An antibody Fv against an Asgard proteasome assembly chaperone 3

The starting design was an antibody Fv, a pair of heavy and light variable domains, set against proteasome assembly chaperone 3 from the Asgard group. All structures and binding outcomes described here were computed, not measured.

Target sequence: MDAKNINDFDVETKTGSLRVRVMYLENGLIILLSDSSEFRLGNTAVSIPEGRGRNEPASTTLFSKAMDSTLARTLAERISSWTEKSCILVVSVKDFDRASTMGVMRALKQHLQQE

Starting design: VH: EVQLVESGGGLIQPGGSLRLSCAASGLSISNKKMSWVRQAPGKGLEWVSVIGKTGRTYYADSVKGRFTISRDNSKNTLYLQMNSLRAEDTAVYYCARYVYNSDSWGQGTLVTVSS VL: DIQMTQSPSSLSASVGDRVTITCQASQDVLPFVNWYQQKPGKAPKLLIYDSDRLQTGVPSRFSGSGSGTDFTFTISSLQPEDIATYYCQQEKKYPKTFGQGTRLEIK

The predicted pose of the binder on its target:
């Protein structure tokens, strides 16, 4: 049973199972991705949805552990676009690649479109 | 069962205005992503506008500034206010609802803009 | 705006044939491409979402694949009731643009 504002689920990818925690705030979301049994700090992206004068979401990164943060930013932007909310995405996944990102995107889209 | 029924189409002179309605039954349109898609005679589909879960609105460039999407939750009805109509706005207008793994479309209402 | 270019614009095939329609996006749209079927005089119907996921109630002869910019829609064994126009649509960015359509006819 998830806490009132926290939902956990798993995503099966070609490289293994990823754990996802979605934490709902009044004005946004915090989403944690982990390839282990515990959630950890990691490559962090912050995003906002499309808005006045912008037809695309916007994002930036914090506390990056890798040179390429493009995938985390892309995922965060999709989440903000779907939910129309600001998002903090924390990725603690070794070798987070495009295939894993797409798998997570599909699962999160399914989960978040039900709200 | 979900039904969407468009109305308000007709023949109008260039520069005129029309308001299209989309009455929904079998679901509430409150806090749902709802859109308008049009199809000129003999042509393909063209995305026109969407109103998001939080009430944010987006428009195709071809209609921005002239069309306004809105909804009335008490009547469970989506609207498209069309001002400054042009001949190229002639089309069947569909309202549509997208949810994960499901879609609902109305049967469309014809708007003809002709001198 | 992201442009979606379908090929071919029309095609004719026999019952039982394998039919393939392609769609190319002008930018990376990840897997977020839908495929619609539209029969004459009717509203469009969603067949495939997220590039390769089959909508509930849609026959298994329909399938999709692709990610990034190149997407494929396939009918494995064409049936008479599949006469329609088919559209791809990207759902990554506003405006959520459609391809120009592919008209499918039976020989």
């Amino acid at each position: 049973m998830d806490a009132k504002n926290i939902n956990d689920f798993d995503v099966e990818t070609k490289t293994g199972s990823l754990r996802v925690r979605v934490m709902y705030l009044e004005n946004g979301l915090i989403i944690l991705l982990s390839d282990s049994s515990e959630f950890r700090l990691g490559n962090t992206a912050v995003s906002i949805p499309e808005g006045r004068g912008r037809n695309e979401p916007a994002s930036t990164t914090l506390f990056s552990k890798a040179m390429d943060s493009t995938l985390a930013r892309t995922l965060a932007e999709r989440i903000s676009s779907w939910t129309e909310k600001s998002c903090i995405l924390v990725v603690s996944v070794k070798d987070f690649d495009r295939a894993s990102t797409m798998g997570v995107m599909r699962a999160l889209k399914q989960h978040l479109q039900q709200e | 069962e979900v039904q969407l029924v468009e109305s308000g189409g007709g023949l109008i002179q260039p520069g005129g205005s029309l308001r299209l309605s989309c009455a929904a039954s079998g679901l509430s349109i409150s806090n749902k992503k709802m859109s308008w898609v049009r199809q000129a005679p003999g042509k393909g589909l063209e995305w026109v506008s969407v109103i998001g879960k939080t009430g944010r609105t987006y428009y195709a460039d071809s209609v921005k500034g002239r069309f306004t999407i809105s909804r009335d939750n008490s009547k469970n009805t989506l609207y498209l206010q069309m001002n400054s109509l042009r001949a190229e706005d002639t089309a069947v207008y569909y309202c549509a609802r997208y949810v994960y793994n499901s879609d609902s479309w109305g049967q469309g209402t014809l708007v003809t803009v002709s001198s | 705006d992201i442009q979606m270019t379908q090929s071919p614009s029309s095609l004719s095939a026999s019952v039982g044939d394998r039919v393939t329609i392609t769609c190319q996006a002008s930018q990376d749209v990840l897997p977020f491409v839908n495929w619609y079927q539209q029969k004459p005089g009717k509203a469009p119907k969603l067949l495939i979402y997220d590039s390769d996921r089959l909508q509930t109630g849609v026959p298994s002869r329909f399938s999709g694949s692709g990610s990034g910019t190149d997407f494929t829609f396939t009918i494995s064994s064409l049936q008479p009731e599949d006469i329609a126009t088919y559209y791809c649509q990207q759902e990554k960015k506003y405006p959520k643009t459609f391809g120009q359509g592919t008209r499918l006819e039976i020989k």

Residues are numbered sequentially along each chain, not by an antibody scheme. In the starting model, light CDR1 lay against the target's helices, with Leu30, Pro31 and Phe32 covering a surface that included target Arg78, Trp82, Met102 and Met105. Around it, light Asp28, Asp50 and Asp52 formed salt bridges with target Arg98, Lys109 and Arg106, respectively. Heavy CDR2 and light CDR3 reached the acidic loop residues Glu50, Glu56 and Glu84 of the target, while heavy Tyr100 rested on target Gln110.

Each mutant carried one swap and was compared with the reference, meaning the best design up to that point.

Mutant 1. The predicted consequence of swapping light aspartate 50 to threonine was weakened binding. Asp50 had lain against target Lys109 and formed a salt bridge with it, whereas threonine only packed on target Arg106. Heavy Arg56 also left target Pro49, and light Pro31 left Arg106. A neutral side chain probably could not replace a carboxylate on this basic face. Asp50 stayed.

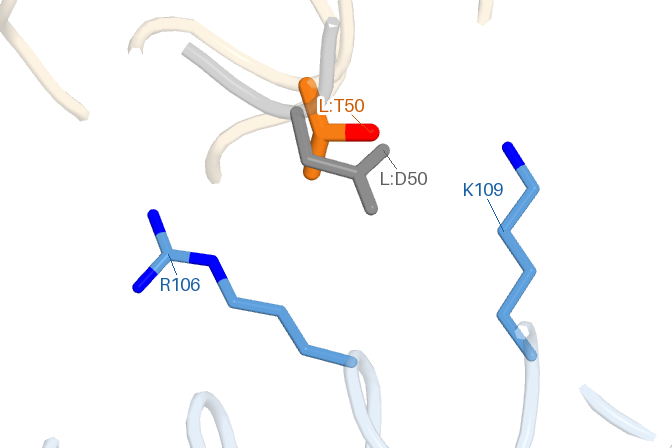
Light aspartate 50 to threonine, with the old side chain in gray, the new one in orange, and target Arg106 and Lys109 in blue. These views use one predicted model apiece and draw its polar contacts as dashes; the text counts only contacts that most of the models share.

Mutant 2. With heavy threonine 54 changed to histidine, computed affinity held. Both residues hydrogen-bonded to target Glu84 through their backbone, but histidine traded threonine's side-chain hydrogen bond for packing. Light Asp50 also gained a backbone hydrogen bond to target Arg106. The exchange seemed roughly even, and the reference was unchanged.

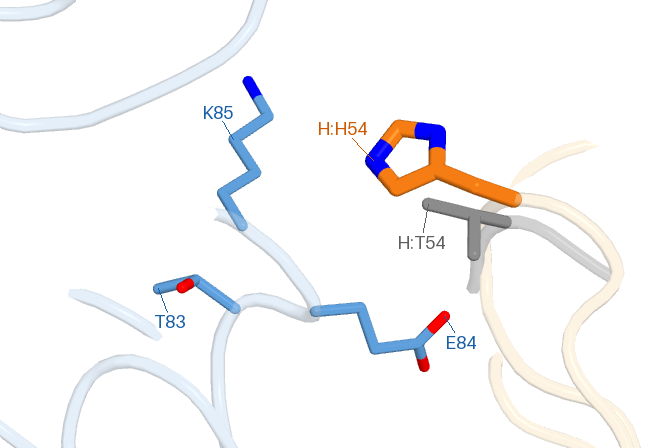
Heavy threonine 54 to histidine, beside target Thr83, Glu84 and Lys85.

Mutant 3. If heavy tyrosine 100 were changed to asparagine, the prediction ran, binding would be essentially untouched. The smaller residue still packed on target Gln110 and added a hydrogen bond to its backbone, and the bond from light Asp50 to target Arg106 appeared again. This CDR3 position apparently did not require a ring. The swap was not carried forward.

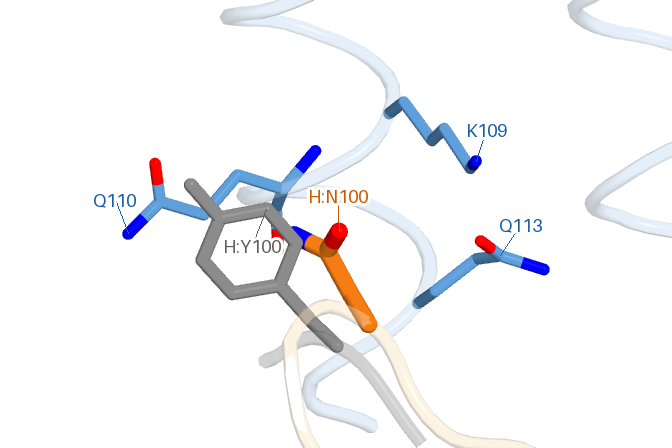
Heavy tyrosine 100 to asparagine, near target Lys109, Gln110 and Gln113.

Mutant 4. In silico, the affinity of the light leucine 30 to phenylalanine mutant declined relative to the reference. Leucine had nestled against target Thr74, Arg78 and Met105, but phenylalanine gave these up and lay on Met102 instead. Both side chains are hydrophobic, so shape was the likely problem, with a rigid, flat ring unable to settle where the branched chain had. Leu30 was retained.

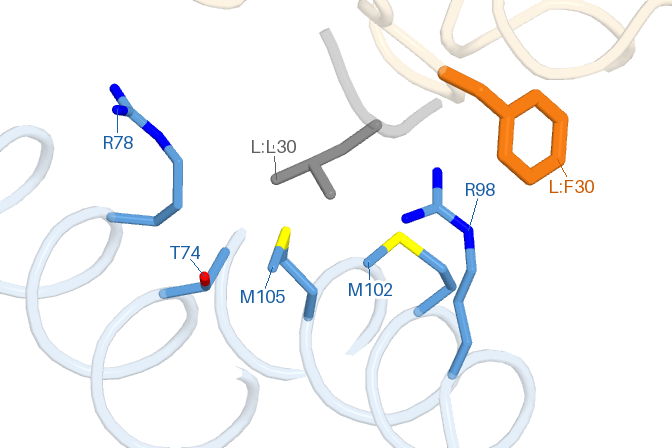
Light leucine 30 to phenylalanine, among target Thr74, Arg78, Arg98, Met102 and Met105.

Mutant 5. Swapping light phenylalanine 32 to methionine preserved predicted binding. The ring had touched target Arg78, Trp82, Met105 and Lys109, of which methionine kept only Arg78. Light Tyr94 gained a backbone hydrogen bond to target Asn55, while light Pro31 lost its contact with target Arg106. The ring's broad reach seemed to be worth less than it looked. The reference stood.

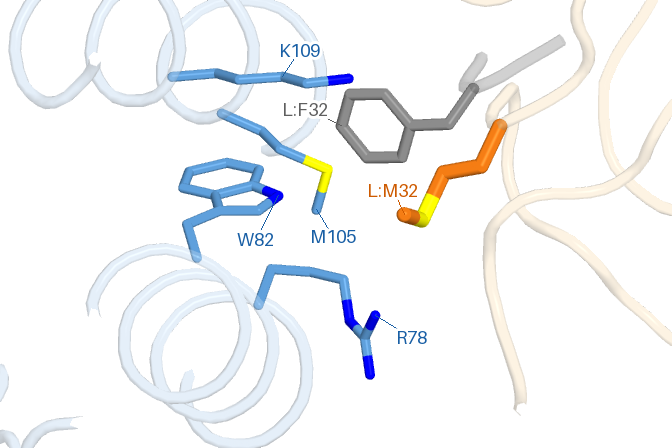
Light phenylalanine 32 to methionine, with target Arg78, Trp82, Met105 and Lys109.

Mutant 6. As a result of changing heavy tyrosine 58 to phenylalanine, predicted affinity increased. Removing the hydroxyl removed a hydrogen bond to the backbone of target Glu50, while the ring still packed on that residue. No new contact explained the gain. One possibility was that the bond had not repaid the cost of stripping water from the hydroxyl. This mutant became the reference.

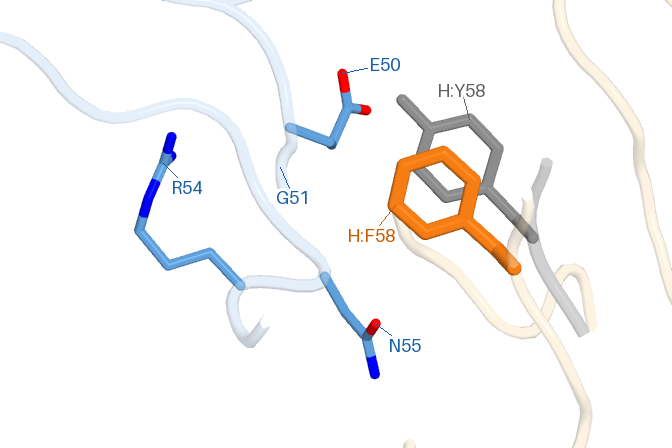
Heavy tyrosine 58 to phenylalanine, next to target Glu50, Gly51, Arg54 and Asn55.

Mutant 7. With light lysine 93 swapped to arginine, modelled binding was left much as it had been. Either residue lay along target Glu56 and formed a salt bridge with it, suggesting that both long, positive side chains suited this acidic loop. Lys93 stayed.

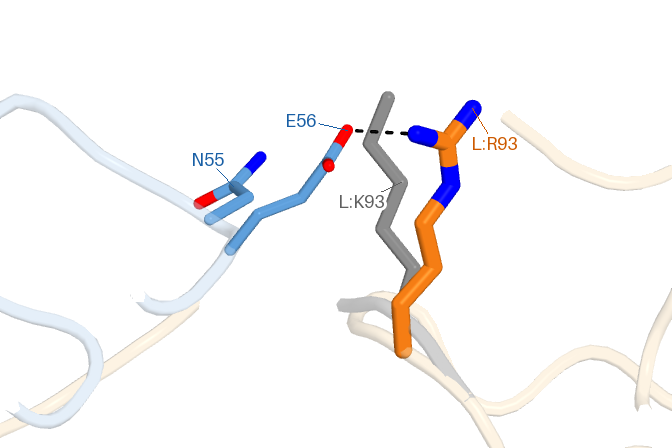
Light lysine 93 to arginine, beside target Asn55 and Glu56.

Mutant 8. The light serine 51 to threonine mutant fell below the reference in computed affinity. Both residues merely grazed target Arg106, so the visible changes lay elsewhere. Light Leu30 came away from target Thr74 and Arg78, and heavy Thr54 replaced heavy Lys53 in packing on target Glu84. The added methyl group may have nudged the neighboring light CDR1 out of its seat. The swap was dropped.

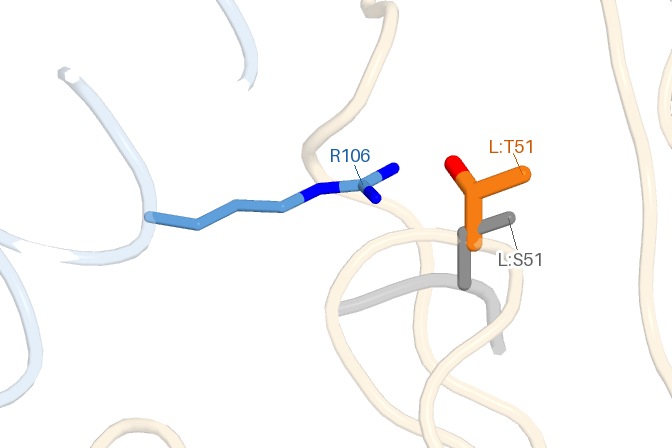
Light serine 51 to threonine, near target Arg106.

Mutant 9. The predicted consequence of changing light proline 31 to phenylalanine was greatly strengthened binding. Proline had packed on target Met102 and Arg106, and phenylalanine kept both while extending to Met105. Light Lys96 also no longer sat close to the like-charged target Arg78. Methionine side chains and the aliphatic stem of an arginine make a good bed for an aromatic ring, and fuller coverage of that bed probably drove the gain. This mutant, carrying heavy Phe58 as well, became the reference.

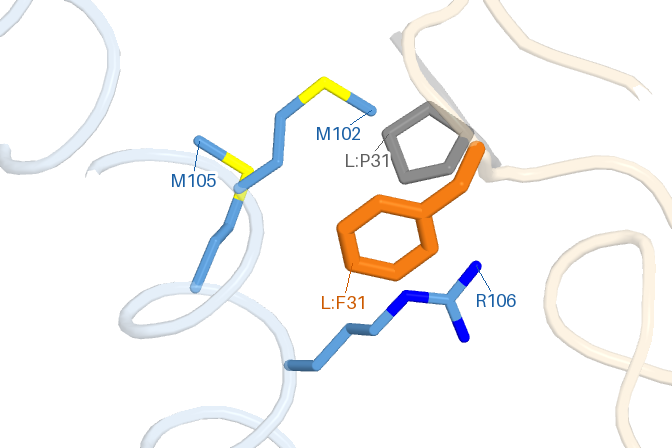
Light proline 31 to phenylalanine, against target Met102, Met105 and Arg106.

Mutant 10. After heavy arginine 56 was swapped to asparagine, predicted affinity held. In the current reference, the arginine packed on target Pro49 and hydrogen-bonded to the backbone of target Glu84. Asparagine only brushed target Glu50 and Glu84, so the arginine's contacts appeared to contribute little on balance. The reference was kept.

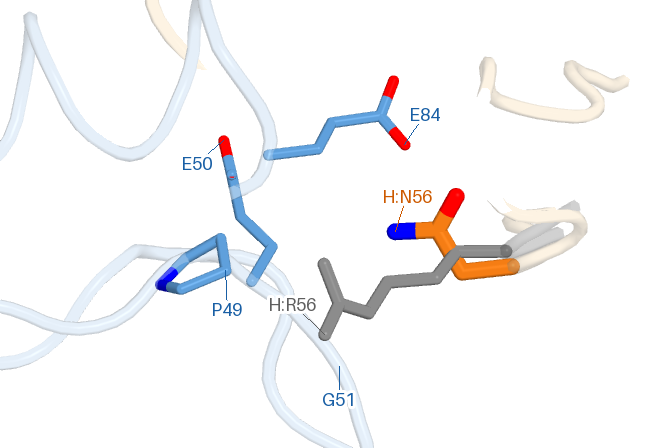
Heavy arginine 56 to asparagine, with target Pro49, Glu50, Gly51 and Glu84.

Mutant 11. Light lysine 93 to arginine came up again, now alongside light Phe31, and the model indicated that binding would be about the same. Packing and the salt bridge with target Glu56 persisted, so the two basic residues again looked interchangeable. Lysine remained.

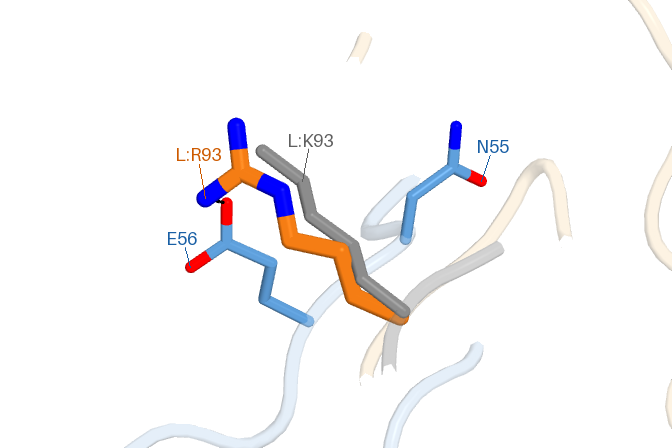
Light lysine 93 to arginine in the newer reference, beside target Asn55 and Glu56.

Mutant 12. In silico, the light aspartate 28 to valine mutant lost affinity relative to the reference. The salt bridge with target Arg98 disappeared, and valine made no lasting contact in its place. Although close to the hydrophobic patch, this position seemed to offer a charge to pair with and little to pack against. Asp28 was retained.

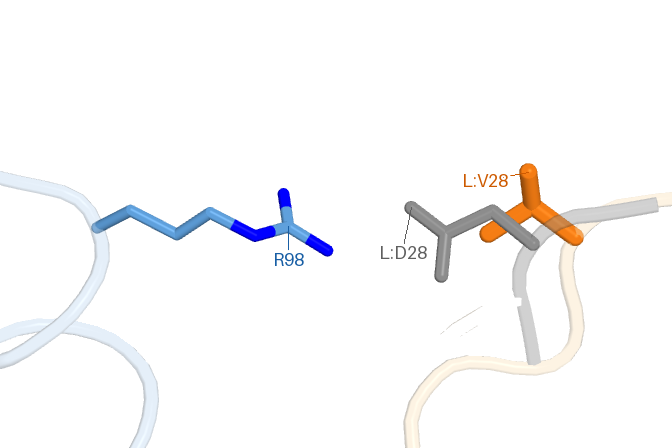
Light aspartate 28 to valine, near target Arg98.

Mutant 13. Swapping light phenylalanine 32 to leucine strengthened predicted binding. Leucine packed only on target Lys109, giving up Arg78, Trp82 and Met105. However, light Leu30 gained contact with target Met102, and light Ser51 formed a hydrogen bond to target Arg106. A smaller residue may have let its neighbors settle more closely. Methionine here had been neutral, but it was tried before Phe31 arrived, so the difference could reflect either side-chain shape or context. This mutant became the reference.

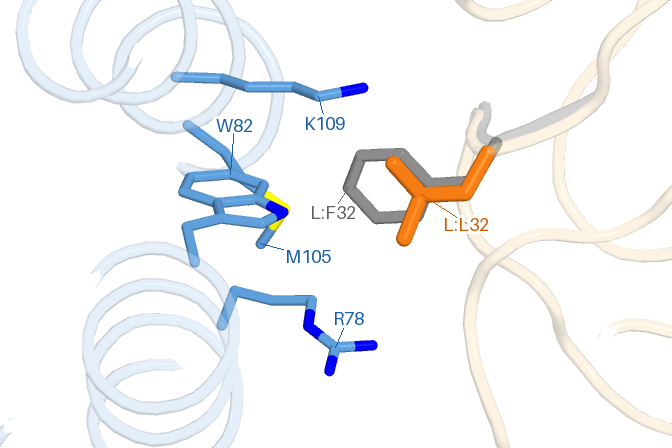
Light phenylalanine 32 to leucine, with target Arg78, Trp82, Met105 and Lys109.

Mutant 14. As a result of changing light leucine 30 to glycine, computed affinity decreased sharply. Leucine had spanned target Thr74, Arg78, Met102 and Met105, whereas glycine scarcely reached Met102. Light Ser51 lost its bond to target Arg106, and heavy Arg56 shifted its hydrogen bond from the backbone of target Glu84 to that of Glu50. Glycine probably left a hollow and loosened the loop. Together with the phenylalanine result, this suggested a site that needed filling by the right shape. Leu30 stayed.

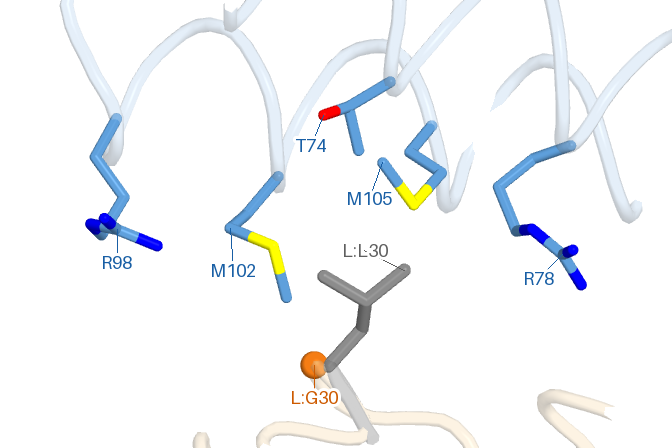
Light leucine 30 to glycine, among target Thr74, Arg78, Arg98, Met102 and Met105.

Mutant 15. If heavy valine 99 were changed to tyrosine, binding was expected to be largely unaffected. Valine had hardly reached target Glu115, and the longer tyrosine packed on it. That residue ends the target chain and may be too mobile to reward the contact. The swap was not adopted.

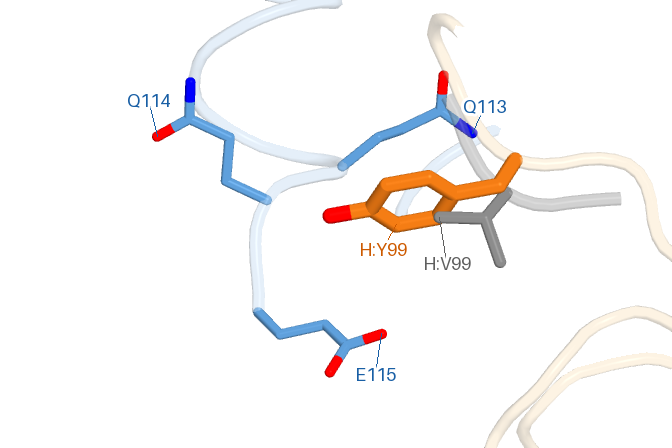
Heavy valine 99 to tyrosine, near target Gln113, Gln114 and Glu115.

The best design overall was mutant 13, which combined heavy tyrosine 58 to phenylalanine, light proline 31 to phenylalanine and light phenylalanine 32 to leucine. Its predicted binding was far better than that of the starting design, and its interface was modelled with confidence.

Final design: VH: EVQLVESGGGLIQPGGSLRLSCAASGLSISNKKMSWVRQAPGKGLEWVSVIGKTGRTFYADSVKGRFTISRDNSKNTLYLQMNSLRAEDTAVYYCARYVYNSDSWGQGTLVTVSS VL: DIQMTQSPSSLSASVGDRVTITCQASQDVLFLVNWYQQKPGKAPKLLIYDSDRLQTGVPSRFSGSGSGTDFTFTISSLQPEDIATYYCQQEKKYPKTFGQGTRLEIK

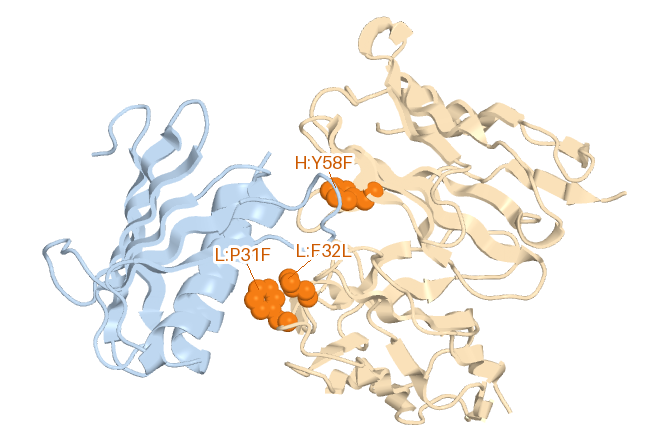
The whole final complex, with the target in pale blue, the binder in pale orange, and the side chains that differ from the start as orange spheres.

Against this target, the predictions favored a well-fitted hydrophobic light CDR1 over the helical surface around target Met102 and Met105. That meant a branched aliphatic leucine at light 30, an aromatic ring at light 31 and, beside that ring, leucine in preference to phenylalanine at light 32. They also favored acidic residues at the rim, with light Asp28 facing target Arg98 and light Asp50 facing target Lys109, and a small serine at light 51. On the target's acidic loops, a ring without a hydroxyl was preferred at heavy 58 against Glu50, and either lysine or arginine served at light 93 against Glu56. Heavy 54, 56, 99 and 100 each tolerated the one alternative tried, without gain. The changes to avoid, by these predictions, were emptying light 30 or putting a ring there, adding a branch at light 51, and neutralizing the aspartates at light 28 and 50.